# Editing a nanobody against a SUKH-3 domain protein

The target, a SUKH-3 domain-containing protein from Streptomyces: MASEVDIQHIREVWDELGIHCSPTALRFVEEFNGTGFDYPRHPLDPGTHSCELNAERASRIVNGEKLRGYEQRTGERLTPVGTAASGPLVLLVAEGGRTYGAYDAFLALYGGSPEEALVHLADRVRPERLD

The starting nanobody, numbered sequentially rather than by an antibody scheme: QVQLQESGGGLVQAGGSLRLSCAASGRKFIIISTGWYRQAPGKERELVATITIDGNTGYADSVRGRFTIARDNAKNTVYLQMNSLNPEDTAVYYCNAYVLNLSEGRDGDYWGQGTQVTVSS

The predicted pose of the binder on its target:
């Protein structure tokens, strides 16, 4: 569960890394940082994937050059708030709430809000891929 | 712990309207889908209306065109607008929510205690 000390630290991490701190991403992190859930893998691949809402780890995992690339491809400033698919997928929240998942060249829209994106992730809803 | 609280039930004349509300309270949860069920005396509980986080709705045939479900995600509240009520709509109406509970890292169903709707002829 996020505390005031944890939130201040996360804001400092974003500032240190030159990452945009949007009110939408901050509101989401204040409520959900430090939580997570497991969700099913592909039906023919038994087991689970995990989603971890850890804004500091997500922010340190994403490469700054790649983050700028994602921002160019979406046209939005993006704030990392967590990871999914047991590690490689970084969840990125835009100022207006649109929430993307990205790793390497893959970039896709998971929802119009971070809450919607988490539900879509858990339900294996196909995301909208971007070039 | 997620809790659901219904309101808005009561007695109404046939042809009248009522608006039911269901407020979800708790911490660290996201409502995946939510809706209303009803149970009349001597009958099985039946689905009335549902709405997903994406806004997709579903209605029982018996209420389609008369009832409208809506959700306010900021308030974690779902509404059922019931118009053109007839005596066959008399029942206890129950709110249900299917929830992703992030403090527990899993999903689950929650139910309200019900609110009585009585439609007199």
């Amino acid at each position: 569960m996020a505390s005031e000390v944890d939130i201040q630290h996360i804001r400092e991490v974003w500032d240190e890394l030159g990452i945009h701190c949007s009110p939408t991403a901050l509101r989401f992190v204040e409520e959900f940082n430090g939580t997570g859930f497991d969700y099913p893998r592909h039906p023919l691949d038994p087991g689970t994937h995990s989603c971890e809402l850890n804004a500091e780890r997500a922010s340190r995992i994403v490469n700054g050059e790649k983050l700028r690339g994602y921002e160019q491809r979406t046209g939005e400033r993006l704030t990392p708030v967590g990871t999914a698919a047991s590690g490689p997928l970084v969840l990125l929240v835009a100022e207006g709430g649109r929430t993307y998942g990205a790793y390497d060249a893959f970039l896709a829209l998971y929802g119009g809000s971070p809450e919607e994106a988490l539900v879509h992730l858990a339900d294996r809803v196909r995301p909208e891929r971007l070039d | 712990q997620v809790q659901l609280q219904e309101s808005g039930g009561g007695l109404v004349q046939a042809g009248g309207s009522l608006r039911l509300s269901c407020a979800a309270s708790g911490r660290k949860f996201i409502i995946i889908s939510t809706g209303w069920y009803r149970q009349a005396p001597g009958k099985e509980r039946e689905l009335v209306a549902t709405i997903t986080i994406d806004g997709n709705t579903g209605y029982a045939d018996s209420v389609r065109g008369r009832f409208t479900i809506a959700r306010d995600n900021a308030k974690n509240t779902v509404y059922l607008q019931m118009n053109s009520l007839n005596p066959e709509d008399t029942a206890v109406y129950y709110c249900n929510a299917y929830v992703l509970n992030l403090s527990e890292g899993r999903d689950g169903d929650y139910w309200g205690q019900g609110t009585q709707v009585t439609v007199s002829s």

All structures and binding effects described here were computed, and none is an experimental result.

## Ile30→Tyr

In the starting design, Ile30 of the binder's CDR1 rested against the target's helical residues Phe32, Glu115 and Leu118. With tyrosine there, computed binding went down sharply. The variant could not be placed reliably on the target, perhaps because the large ring did not fit the space that isoleucine had filled.

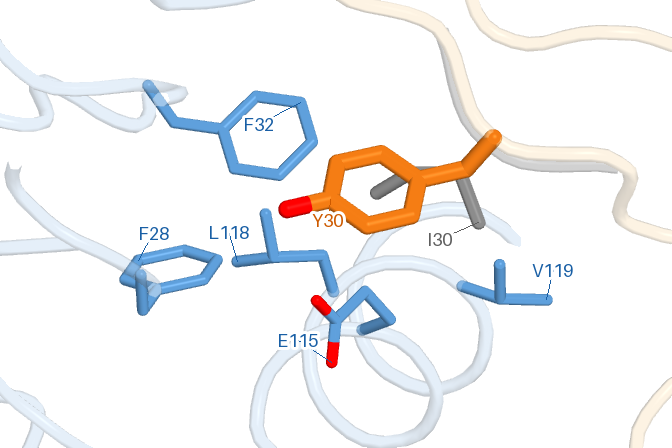
Ile30→Tyr overlaid on the earlier pose, with the old side chain gray, the new one orange, and target Phe28, Phe32, Glu115, Leu118 and Val119 blue. Each close-up shows one of several predicted models, with close polar atoms joined by dashes; a bond that most other predictions lack is treated as absent in the text.

## Ile30→Pro

Proline replaced the same isoleucine beside target Phe32, Glu115 and Leu118. This variant was a much poorer predicted binder, again without a dependable pose. Proline is short and constrains the backbone, so together with tyrosine it suggested that the site needed the right shape as well as nonpolar surface.

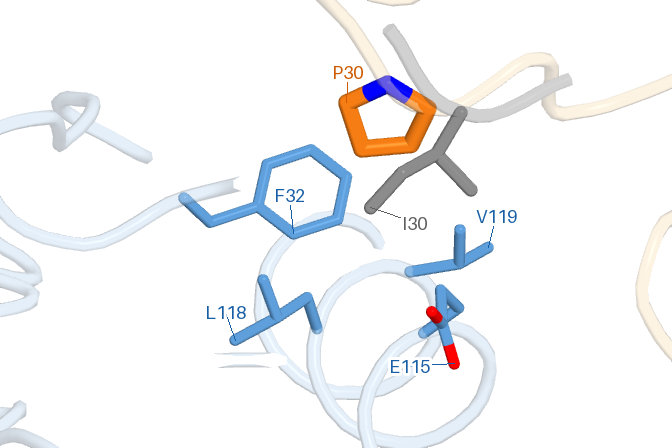
Ile30→Pro overlaid on the earlier pose, with target Phe32, Glu115, Leu118 and Val119.

## Glu104→Leu

Binder Glu104, in CDR3, had no lasting contact with the target. Changing it to leucine was predicted to be advantageous, and this variant became the best design so far. Leucine made no stable contact either, but binder Lys28 now lay against target Phe32 and Thr35. The effect may have been indirect, through loop shape or the removal of a negative charge facing an acidic target.

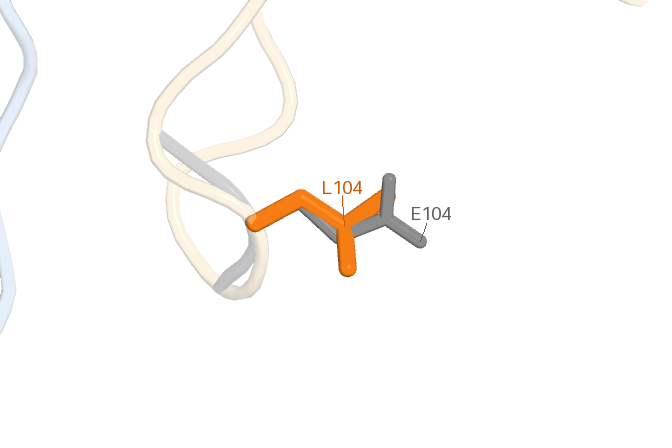
Glu104→Leu, with no target residue near enough to be drawn.

## Asp54→Val

Asp54, in the binder's CDR2, touched and hydrogen-bonded to target His120, while sitting near the like charge of target Glu116. Valine in its place was predicted to be severely damaging. It touched Glu116 but lost His120. Because valine cannot hydrogen-bond through its side chain, the likely lesson was that the histidine interaction outweighed any repulsion from the glutamate.

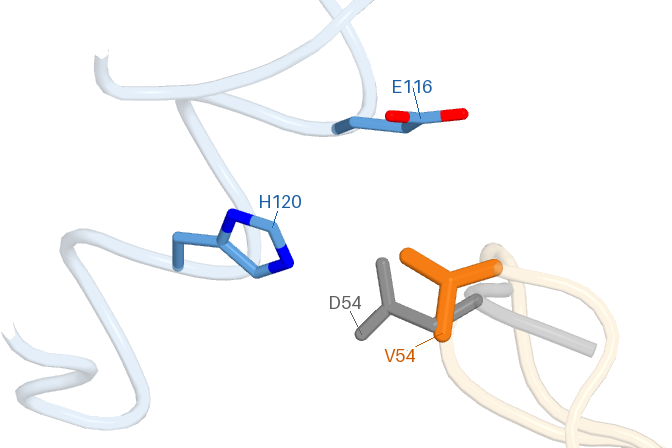
Asp54→Val, with target Glu116 and His120.

## Ile53→Asn

The neighbouring binder residue, Ile53, lay across target Glu115, Glu116 and Val119. Computed binding went down when it became asparagine, which only grazed Glu116 and Val119. Elsewhere, binder Arg27 formed a salt bridge with target Glu31 and binder Leu100 reached target Leu118, while binder Lys28 left target Phe32. A polar amide was probably a poor cover for Val119 and the nonpolar stems of the glutamates.

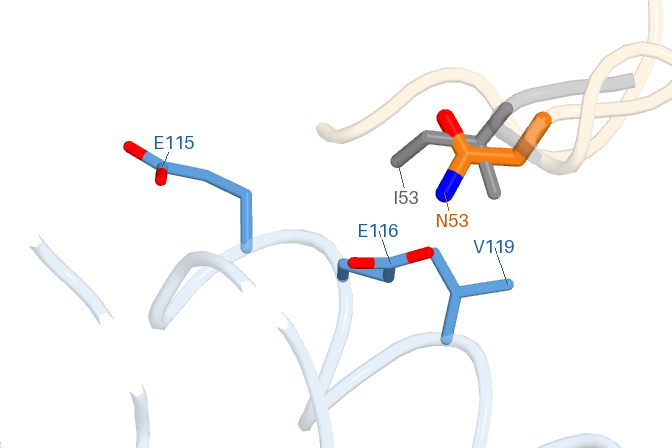
Ile53→Asn, with target Glu115, Glu116 and Val119.

## Ile53→Val

Valine shortened binder Ile53 by one carbon at its contact with target Glu115, Glu116 and Val119. The result was a far poorer predicted binder. Valine still met Glu116 and Val119 but no longer reached Glu115, suggesting that length mattered along with hydrophobicity. The contacts did not explain why so mild an edit cost more than asparagine.

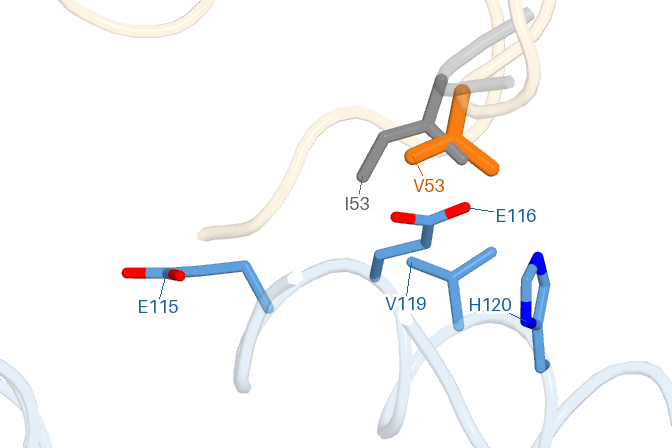
Ile53→Val, with target Glu115, Glu116, Val119 and His120.

## Ile53→Arg

Here binder Ile53 gave way to a positive side chain next to target Glu115, Glu116 and Val119. Computed binding fell steeply. Arginine merely brushed those residues and formed no salt bridge. Binder Gly105 gained a backbone hydrogen bond with target Asp38, and binder Lys28 lost target Phe32. Opposite charge apparently could not replace a close nonpolar fit.

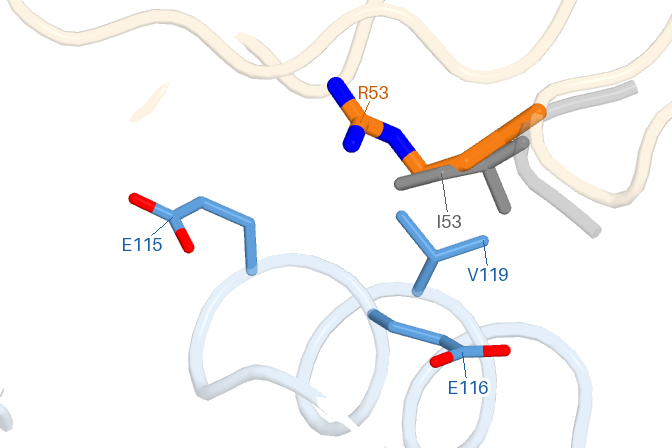
Ile53→Arg, with target Glu115, Glu116 and Val119.

## Asp54→Gly

Glycine removed the side chain with which binder Asp54 met target His120, and with it the charge near target Glu116. The edit was predicted to be highly damaging, and no trustworthy pose emerged. As with valine, losing the histidine's partner was a plausible cause, although extra loop flexibility may have contributed.

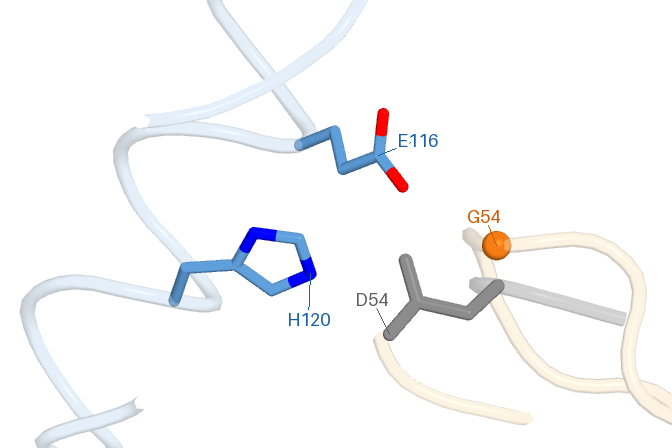
Asp54→Gly, with target Glu116 and His120.

## Arg27→Ile

In the best design so far, Arg27 of the binder's CDR1 touched target Met1. The isoleucine variant was a poorer predicted binder. The new side chain found no steady partner, and the backbone hydrogen bond from binder Lys28 to target Glu31 disappeared. Arginine may have helped to position this stretch of loop beside the acidic residue.

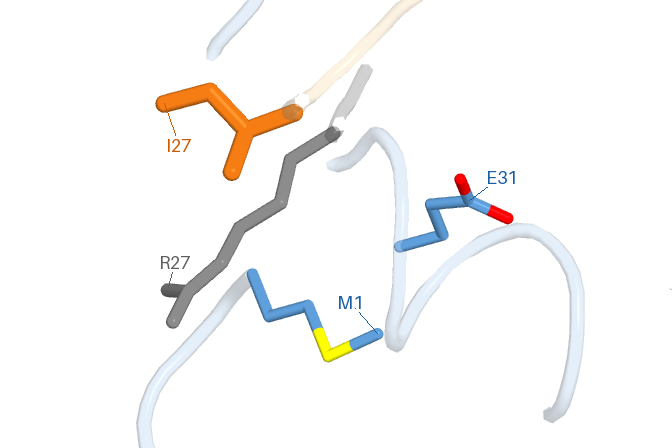
Arg27→Ile, with target Met1 and Glu31.

## Asp107→Lys

Binder Asp107, in CDR3, made no persistent contact with the target. Reversing its charge with lysine sent computed binding up, and the edit joined Leu104 in the best design so far. Lys107 formed a salt bridge with target Asp123, and binder Leu100 gained contact with target Leu118. A long, positive side chain probably suited an acidic neighbour that aspartate could only repel.

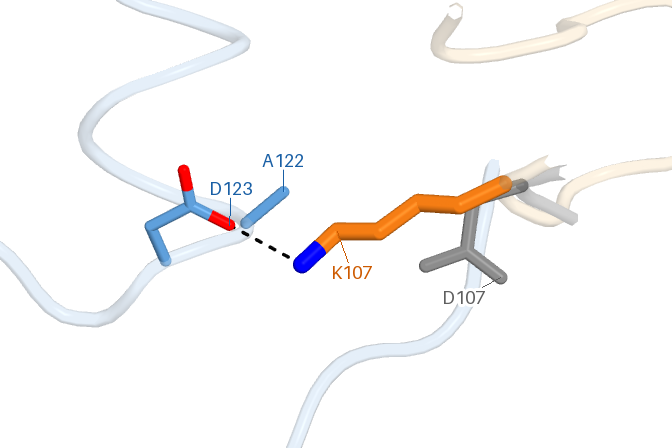
Asp107→Lys, with target Ala122 and Asp123.

## Ile53→Arg with Lys107 present

Arginine again replaced binder Ile53, which still covered target Glu115, Glu116 and Val119. It was predicted to be damaging, though by a smaller margin than before. Arginine made only glancing contact, and binder Asp54 lost both its hydrogen bond and its packing with target His120. A poor fit at position 53 therefore seemed able to unsettle the residue next door.

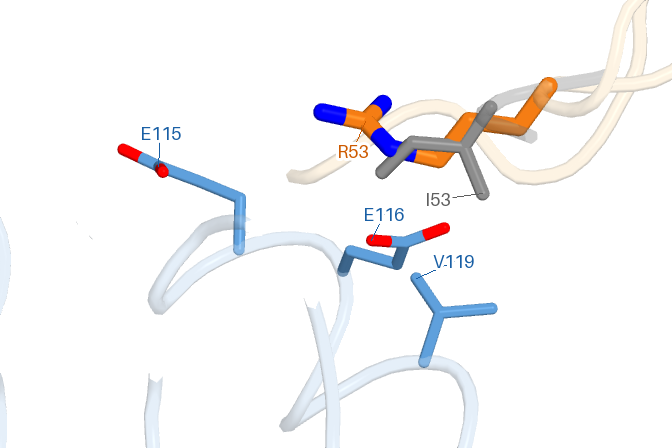
Ile53→Arg in the design carrying Lys107, with target Glu115, Glu116 and Val119.

## Leu100→Ile

Leu100, in the binder's CDR3, sat against Phe37 on a target strand and Leu118 on a target helix. Its isomer isoleucine gave a poorer predicted binder. Ile100 kept Phe37 but exchanged Leu118 for Val119, while binder Leu102 picked up target Gly36. Isoleucine branches closer to the backbone, which probably made it a less comfortable fit between strand and helix.

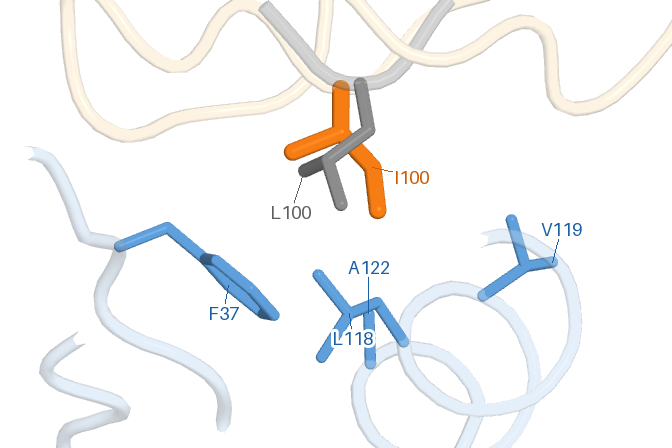
Leu100→Ile, with target Phe37, Leu118, Val119 and Ala122.

## Leu102→Ala

Further along CDR3, binder Leu102 covered target Phe32, Thr35 and Phe37. Trimming it to alanine lowered computed binding. Only the contact with Phe32 survived, so the methyl group was presumably too short to shield the strand's nonpolar surface from water.

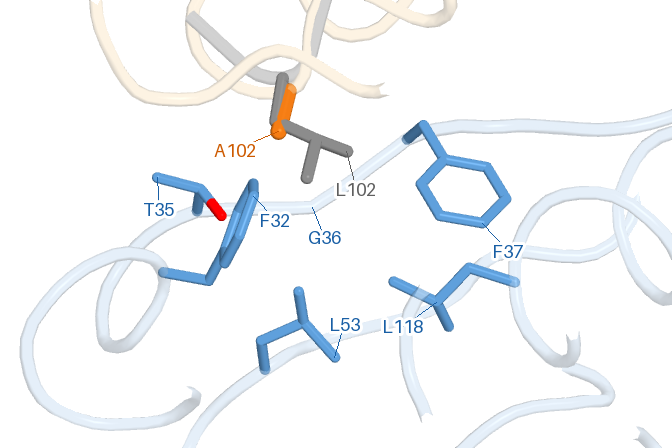
Leu102→Ala, with target Phe32, Thr35, Gly36, Phe37, Leu53 and Leu118.

## Tyr98→Glu

Binder Tyr98, at the start of CDR3, had no regular partner on the target. Glutamate there made a better predicted binder and was kept, alongside Leu104 and Lys107, in the best design so far. Glu98 also stayed off the target, but binder Gly105 gained a backbone-to-backbone hydrogen bond with target Asp38. The edit may have shifted the loop toward that strand, although the same bond had appeared in the first Ile53→Arg variant without rescuing it.

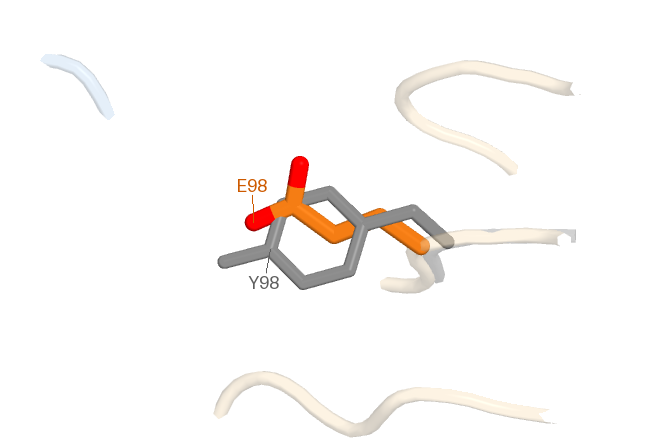
Tyr98→Glu, with no target residue within drawing range.

## Lys107→Phe

Phenylalanine replaced binder Lys107, the salt-bridge partner of target Asp123. Computed binding dropped heavily. The ring leaned on target Ala122 and the salt bridge was gone. Binder Leu100 also lost target Leu118 and Ala122, and binder Gly105 lost its bond to target Asp38. With aspartate and phenylalanine both faring worse than lysine, the charge pair seemed to help seat the whole loop.

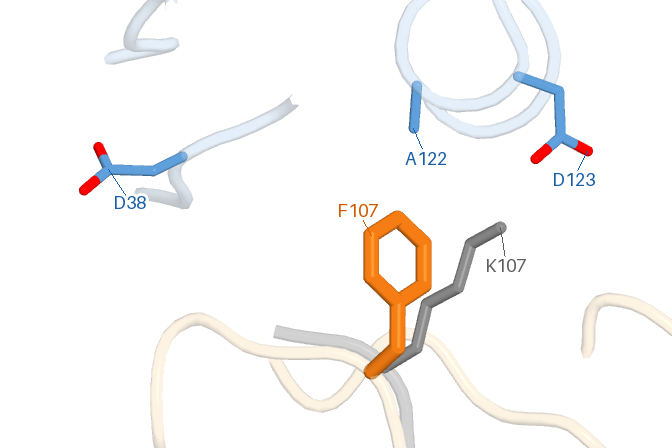
Lys107→Phe, with target Asp38, Ala122 and Asp123.

## The resulting design

The best design overall carried Tyr98→Glu + Glu104→Leu + Asp107→Lys. It was a far better predicted binder than the starting nanobody, and its interface was modelled with confidence.

Its sequence: QVQLQESGGGLVQAGGSLRLSCAASGRKFIIISTGWYRQAPGKERELVATITIDGNTGYADSVRGRFTIARDNAKNTVYLQMNSLNPEDTAVYYCNAEVLNLSLGRKGDYWGQGTQVTVSS

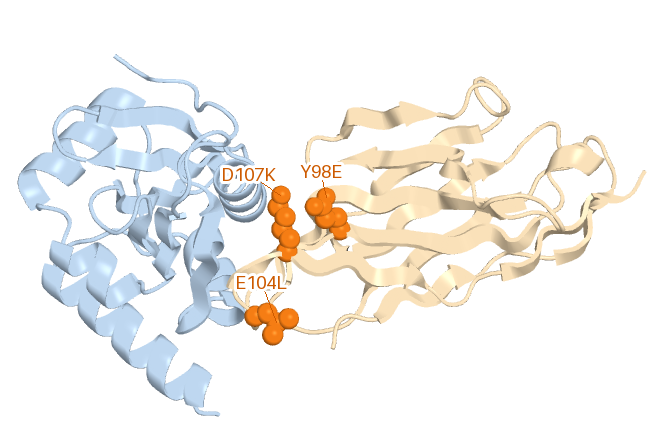
The final complex, with the target pale blue, the binder pale orange, and side chains that differ from the start as orange spheres.

## What the predictions favored for this target

The predictions favored closely fitted aliphatic side chains on the target's helices and adjoining strand. On the binder, these were Ile30 against target Phe32, Glu115 and Leu118; Ile53 against Glu115, Glu116 and Val119; Leu100 against Phe37, Leu118 and Ala122; and Leu102 against Phe32, Thr35 and Phe37. Binder Ile32 also touched target Val119 but was never varied.

Among polar interactions, they favored binder Asp54 hydrogen-bonded to target His120 and binder Lys107 paired with target Asp123. Backbone hydrogen bonds linked binder Lys28 to target Glu31 and binder Gly105 to target Asp38. Binder Arg27 was preferred to isoleucine, and Glu98 and Leu104 improved computed binding without steadily touching the target.

The predictions disfavored tyrosine or proline at binder position 30, shorter or polar residues at 53, altered branching at 100, and a small side chain at 102. They also disfavored giving up the polar partners at 54 and 107. Nearby charge alone was a poor guide: aspartate was preferred at 54 despite target Glu116, whereas arginine at 53 lowered computed binding even beside the target's glutamates.